Minibinder mutations at a β-sheet surface of peptide deformylase

The binder covers a β-sheet surface of peptide deformylase from an unclassified Agarivorans, where hydrophobic side chains lie among charged ones.

Target sequence: MRPANISIQPLTLATYPDPVLKQVAGLVRFPLNEQELAWIERLRFTMLDAQGVGIAAPQAGKSWQLMIVASKANQRYPDAPNLPAFEICNPKIVAYSEQQELGWEGCLSVPGKRAKIARASEIMLRYQNVQGEYLEARYSGFVARIIQHEYDHLQGICIVERVPDAACLISEQDYQQQFMPQ

Starting binder, 72 residues: MIVIDFDKFLKLSDEEQAEAFKEFLEHFKRFFSGDSSDDDDFPEVFRFKKPEGMTDEEFERLLDRMWDAVFQ

Predicted starting complex, target first:
Amino acid sequence: MRPANISIQPLTLATYPDPVLKQVAGLVRFPLNEQELAWIERLRFTMLDAQGVGIAAPQAGKSWQLMIVASKANQRYPDAPNLPAFEICNPKIVAYSEQQELGWEGCLSVPGKRAKIARASEIMLRYQNVQGEYLEARYSGFVARIIQHEYDHLQGICIVERVPDAACLISEQDYQQQFMPQ
Amino acid sequence: MIVIDFDKFLKLSDEEQAEAFKEFLEHFKRFFSGDSSDDDDFPEVFRFKKPEGMTDEEFERLLDRMWDAVFQ
């Protein structure tokens, strides 16, 4: 049971082109201490408070090879599969499928914009959980898209750098009018 | 979830290691063949239990060598 007196405040989000978003993040070292675990809980809260489906630590100002992924169908992503939030430390995509899919992505660090980005339809991911245990798993579809998006942030890449020019970023309003059910 | 215990794995003979790794190889072969729709019976997550006393860096190199052996 969490202590009742803890007030969780969201972390301040970095926005493109903040320098923390443009560098390769540092490795997470284990074991994690209590301050580090508390920071990860704040990162999770920050993602959930913003109704995000993923967040990378650099987006909250920490140059760390850590992301949190969650998938839940909502008004922004009505077809998202249900996947409870989980942490990914020190990830390595060890294989990408040859098949790619175009899909729309928003980014908490590029507010009010969406872009259509090609991602591998399937990936094989090696990572550590917050206990430092090594895991390897195949992810596909929307979850694979989320992971590749956040993995880019850990490598200093934002969706702005994945499009041919800035005109490929459309406003959230235009996206919702053109592509979301009425 | 399948746990691969590397303390036990490394004590196996070469032939036993090859057999134990066969399921992992079949997972990779299906992935690279593009037939991901047929993996209902295949575990989604493998956990690799690192041997006692091995560093994370040493274990990552071991895992990389296993991957390289698959794709020579």

Binder strand 2 pairs with the target backbone at Tyr134 and Glu136. Binder helix 2 lies over target Ala95, Met124 and Arg138, while helix 3 reaches target Lys92, Val94, Arg126 and Tyr134. All structures and binding changes described here are computed predictions, not measurements. Each candidate is made from, and compared with, the best design so far, and mutations always refer to the binder.

(1) Glu44Gly + Phe59Ala scores far below the starting design and yields no reliable model of the complex. Binder Glu44, in a loop, only grazes the target, whereas Phe59 in helix 3 rests against target Tyr134. Losing that ring is a plausible cause, although glycine may also loosen the loop.

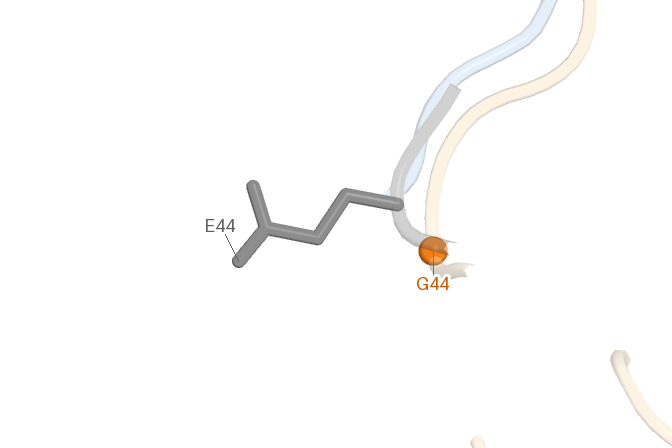
Close-up of Glu44Gly, with no target residue near enough to draw; in close-ups, old side chains are gray, new ones orange and target residues blue. Each close-up shows one of several predicted models, with close polar atoms joined by dashes; the text goes by what most predictions agree on, which may be fewer bonds.

(2) With Phe24Lys + Asp64Tyr, predicted affinity falls sharply, and the binder cannot be placed with confidence. Tyrosine cannot reproduce the salt bridges from binder Asp64 to target Lys92 and Arg126. Binder Phe24 hardly meets the target but may support the fold, so either mutation could be responsible.

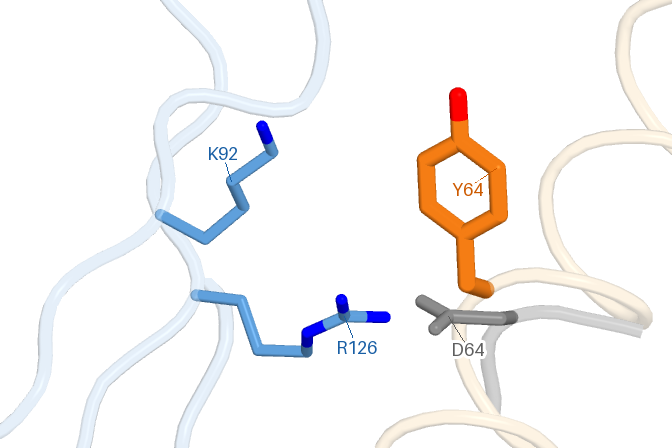
Asp64Tyr with target Lys92 and Arg126.

(3) Ser36Tyr + Glu44Ala ranks about level with the starting design. Binder loop residue 36 previously has no consistent contact and now leans on target Arg138, while Ala44 stays as peripheral as the glutamate. The added packing brings no evident net benefit, and neither mutation is kept.

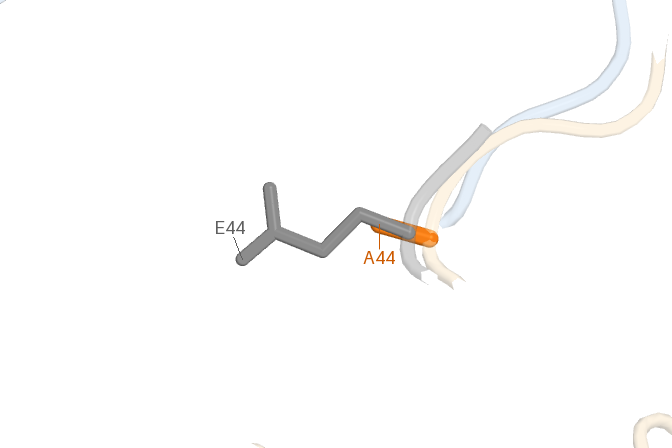
Glu44Ala, with no target residue near enough to draw.

(4) Phe28Glu + Glu44Tyr leaves predicted affinity essentially unchanged and is set aside. Binder Glu28 in helix 2 keeps the phenylalanine's contact with target Met124, though it brings a like charge near target Glu136. Binder Tyr44 remains marginal. Position 28 apparently does not require an aromatic ring.

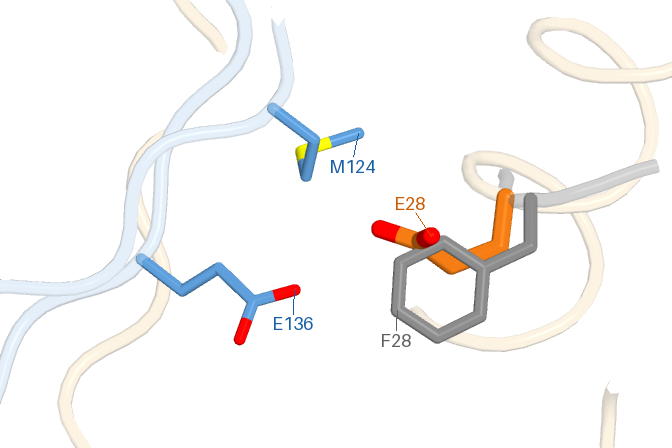
Phe28Glu with target Met124 and Glu136.

(5) Phe31Tyr + Glu44Lys underperforms the starting design in silico. In binder helix 2, Phe31 packs against target Arg138, but Tyr31 only brushes it, and neighbouring Phe32 leaves target Ala95. Binder Lys44 makes little contact. The added hydroxyl may fit poorly, though a cost from the lysine cannot be excluded.

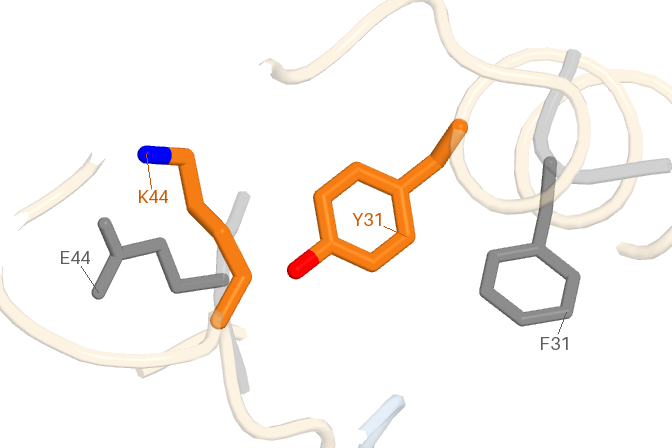
Phe31Tyr + Glu44Lys, with the old binder laid onto the new pose and no target residue near enough to draw.

(6) Phe46Leu is a poorer predicted binder than the starting design. This strand 2 residue retains its backbone hydrogen bond to target Glu136 and adds packing there, while binder Leu63 loses a backbone hydrogen bond to target Arg126. With several other contacts gained, the interface does not readily explain the decline.

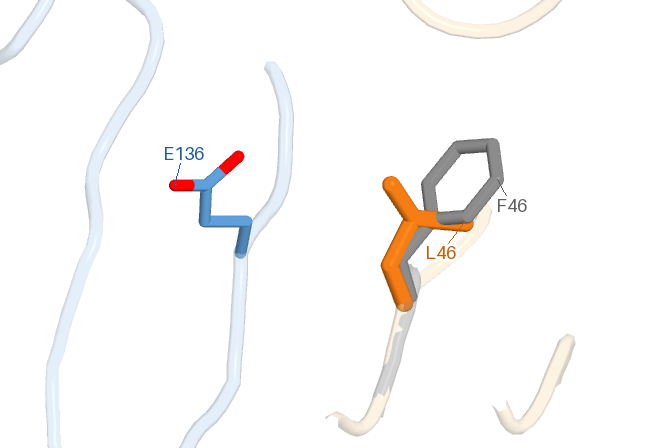
Phe46Leu with target Glu136.

(7) Phe28Met + Asp56Ala scores on a par with the starting design and is not retained. Binder Met28 still lies against target Met124. In helix 3, Ala56 gives up the aspartate's hydrogen bonds to target Gln128 and Tyr134, suggesting that these contribute little, unless the methionine compensates.

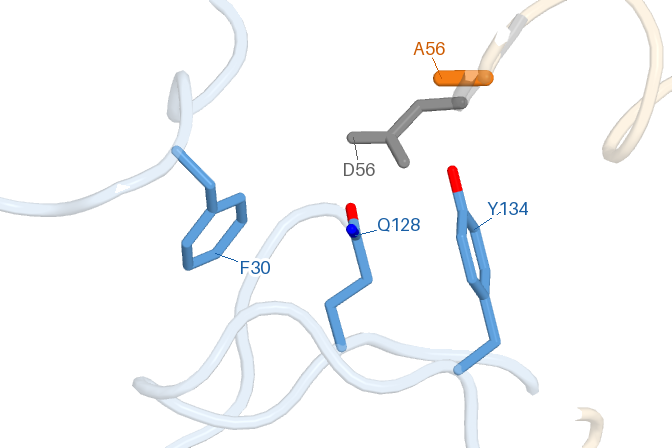
Asp56Ala with target Phe30, Gln128 and Tyr134.

(8) Phe24Tyr outperforms the starting design in silico and becomes the best design so far. The phenylalanine in helix 2 scarcely reaches target Glu136, whereas the tyrosine packs against it and forms a hydrogen bond. A hydroxyl donor suits a carboxylate, which probably explains the gain. Binder Phe31 also picks up target Ser97 and Met124.

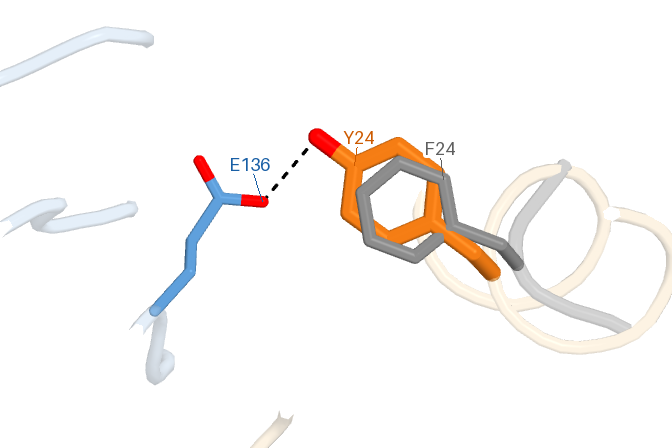
Phe24Tyr with target Glu136.

(9) Leu63Phe ranks far worse than the best design so far. Both side chains contact target Arg126, but binder Asp56 loses its backbone hydrogen bond to target Tyr134, and binder Trp67 leaves target Ala95. The bulkier ring may displace helix 3, although these modest changes hardly account for so large a drop.

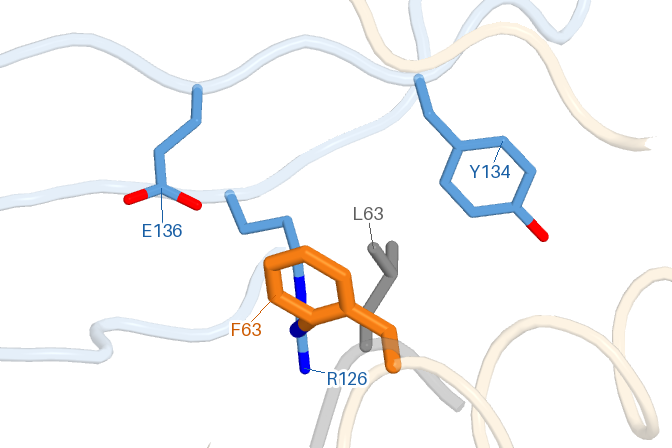
Leu63Phe with target Arg126, Tyr134 and Glu136.

(10) Predicted affinity falls with Tyr24Phe + Asp64Ser. The reversion removes the hydrogen bond to target Glu136, undoing the earlier gain. Binder Ser64 still reaches target Lys92 and Arg126, but through hydrogen bonds instead of salt bridges. The reversion alone could explain the result, so the cost of the lost charge is uncertain.

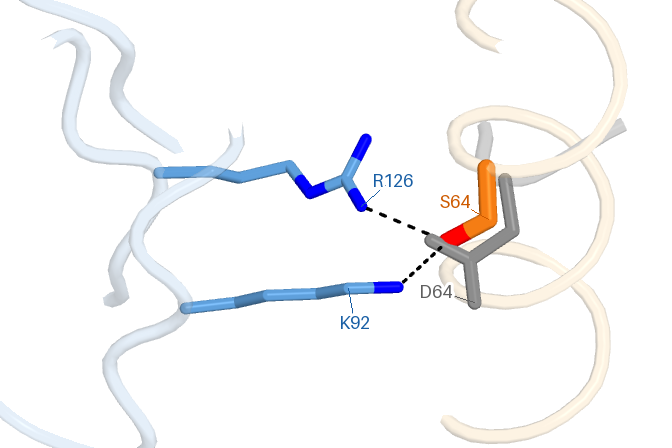
Asp64Ser with target Lys92 and Arg126.

(11) Phe31Glu + Asp64Asn scores below the best design so far. By this stage binder Phe31 covers a broad target patch of Ala95, Tyr96, Ser97, Glu122, Ile123, Met124 and Arg138, and the glutamate holds none of it. Binder Asn64 trades the salt bridges to target Lys92 and Arg126 for hydrogen bonds. Both changes could contribute.

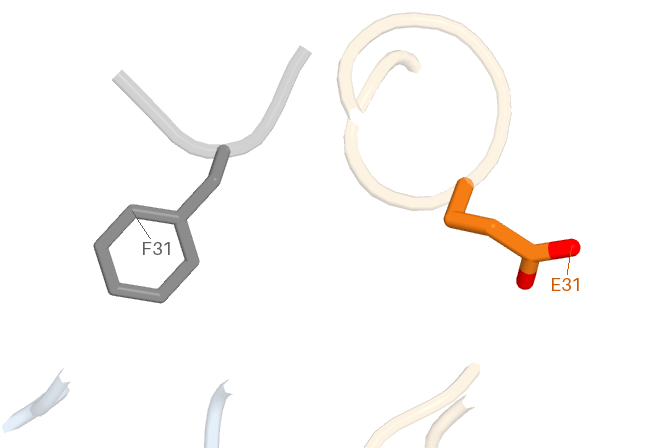
Phe31Glu, with the old binder laid onto the new pose and no target residue near enough to draw.

(12) Phe31Glu alone also underperforms in silico. The same patch is vacated, and new contact between binder Phe32 and target Arg138 does not make up for it. This mutation thus suffices for a decline, probably because a charged side chain cannot replace the ring's broad nonpolar surface.

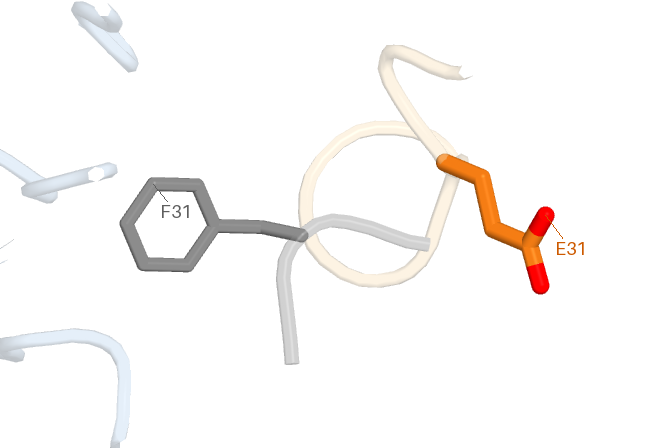
Phe31Glu by itself, with the old binder laid onto the new pose and no target residue near enough to draw.

(13) Phe28Val + Trp67Tyr is a far better predicted binder, and both mutations are carried forward. Binder Val28 withdraws from target Val94 and Glu136 and only skims Met124. In helix 3, Tyr67 keeps the tryptophan's contact with target Val94, exchanges Ala95 for Arg126 and hydrogen-bonds to Glu136. Binder Phe71 gains contact with target Val94 and Met124. The smaller side chains may let the helices settle more closely, but neither can be credited alone.

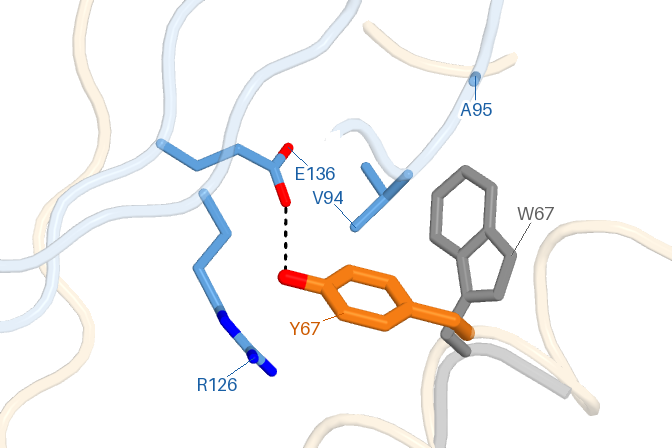
Trp67Tyr with target Val94, Ala95, Arg126 and Glu136.

(14) With His27Val + Ser37Pro, predicted affinity rises, giving a new best design so far. Binder Val27 in helix 2 packs against target Met124, which the histidine only grazes. Binder Pro37 lightly touches target Arg138, where the serine has no stable contact. Better nonpolar packing, a stiffer loop or both may be responsible.

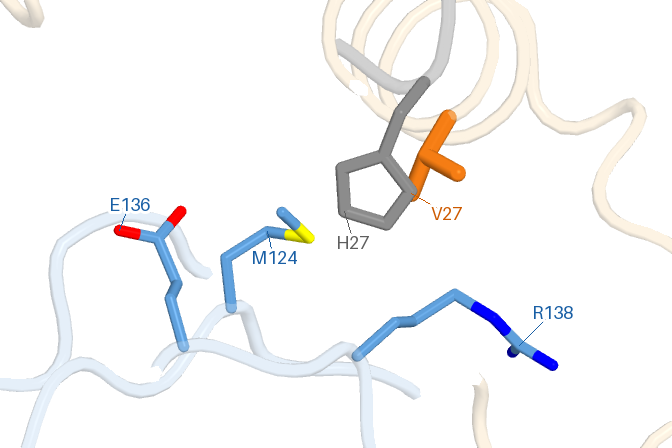
His27Val with target Met124, Glu136 and Arg138.

(15) Arg47Lys ranks much the same as the best design so far and is not adopted. This strand 2 residue keeps its salt bridge to target Glu133 and its packing on Glu133 and Leu135. Either long, positive side chain appears adequate.

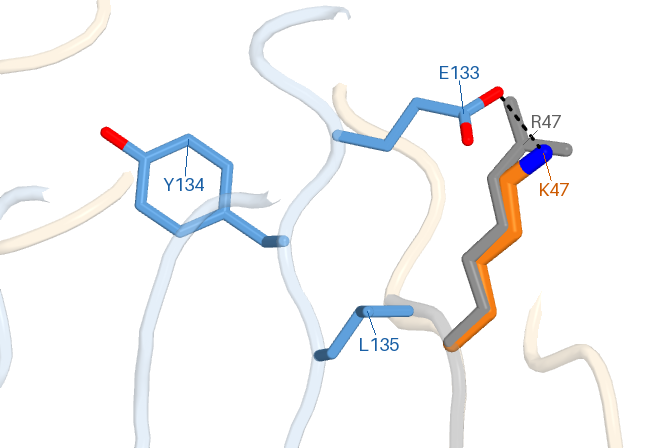
Arg47Lys with target Glu133, Tyr134 and Leu135.

(16) Val45Ile makes no appreciable difference in silico, so valine stays. Both residues are β-branched, which suits binder strand 2, and both rest on target Leu135. The extra carbon finds no new partner.

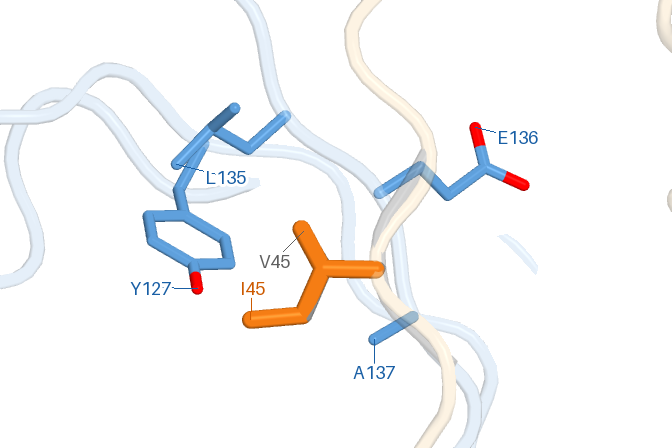
Val45Ile with target Tyr127, Leu135, Glu136 and Ala137.

(17) Arg47Lys + Glu60Leu ranks worse than the best design so far. Binder Lys47 again preserves the arginine's contacts. In helix 3, Leu60 still packs on target Arg126 and Tyr134 but cannot form the glutamate's hydrogen bond to Tyr134, and binder Asp56 loses its bond to target Gln128. Since Arg47Lys alone is neutral, Glu60Leu is the likely cause.

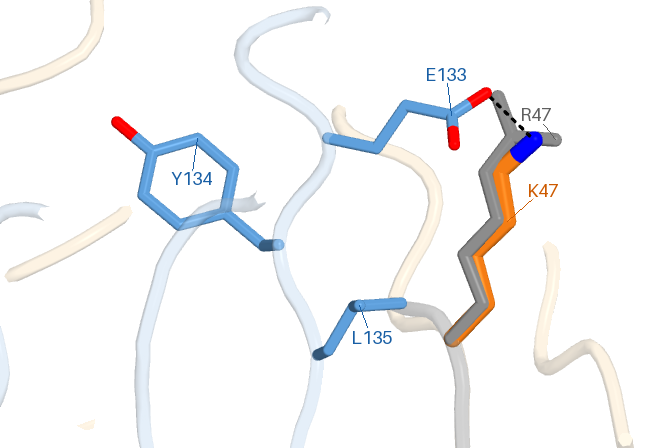
Arg47Lys in the double mutant, with target Glu133, Tyr134 and Leu135.

The best design overall is candidate 14, which carries Phe24Tyr + His27Val + Phe28Val + Ser37Pro + Trp67Tyr. It scores far above the starting design, and its interface is predicted with confidence.

Final binder sequence: MIVIDFDKFLKLSDEEQAEAFKEYLEVVKRFFSGDSPDDDDFPEVFRFKKPEGMTDEEFERLLDRMYDAVFQ

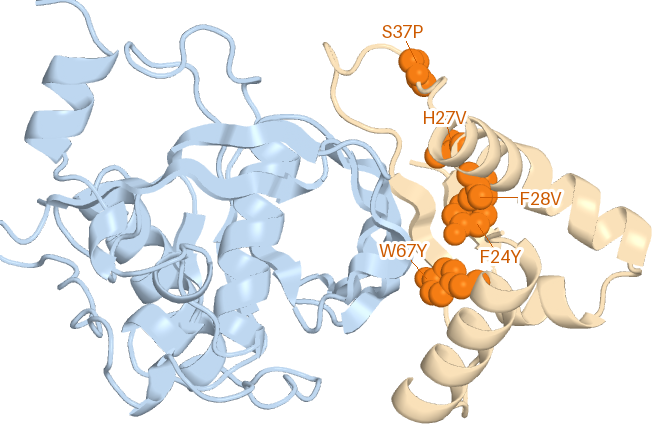
The whole final complex, with the target pale blue, the binder pale orange and side chains that differ from the start as orange spheres.

For this target, the predictions favor a binder strand paired through Phe46 and Phe48 with the backbone of target Glu136 and Tyr134. That strand accepts valine or isoleucine at 45, over target Leu135, and arginine or lysine at 47, opposite target Glu133. Around it, they favor phenylalanine at binder position 31 for the broad patch near target Met124, and tyrosine at 24 to hydrogen-bond to target Glu136. Tyr67, which also bonds to that glutamate, is favored together with Val28, as is Val27 together with Pro37.

In binder helix 3, the predictions support keeping Leu63 and a polar Glu60 beside target Arg126 and Tyr134. Phe59 on target Tyr134 and an acidic residue at 64, facing target Lys92 and Arg126, also seem worth preserving, although neither is tested alone. The binder substitutions to avoid are phenylalanine at 63, glutamate at 31, leucine at 46 and probably leucine at 60.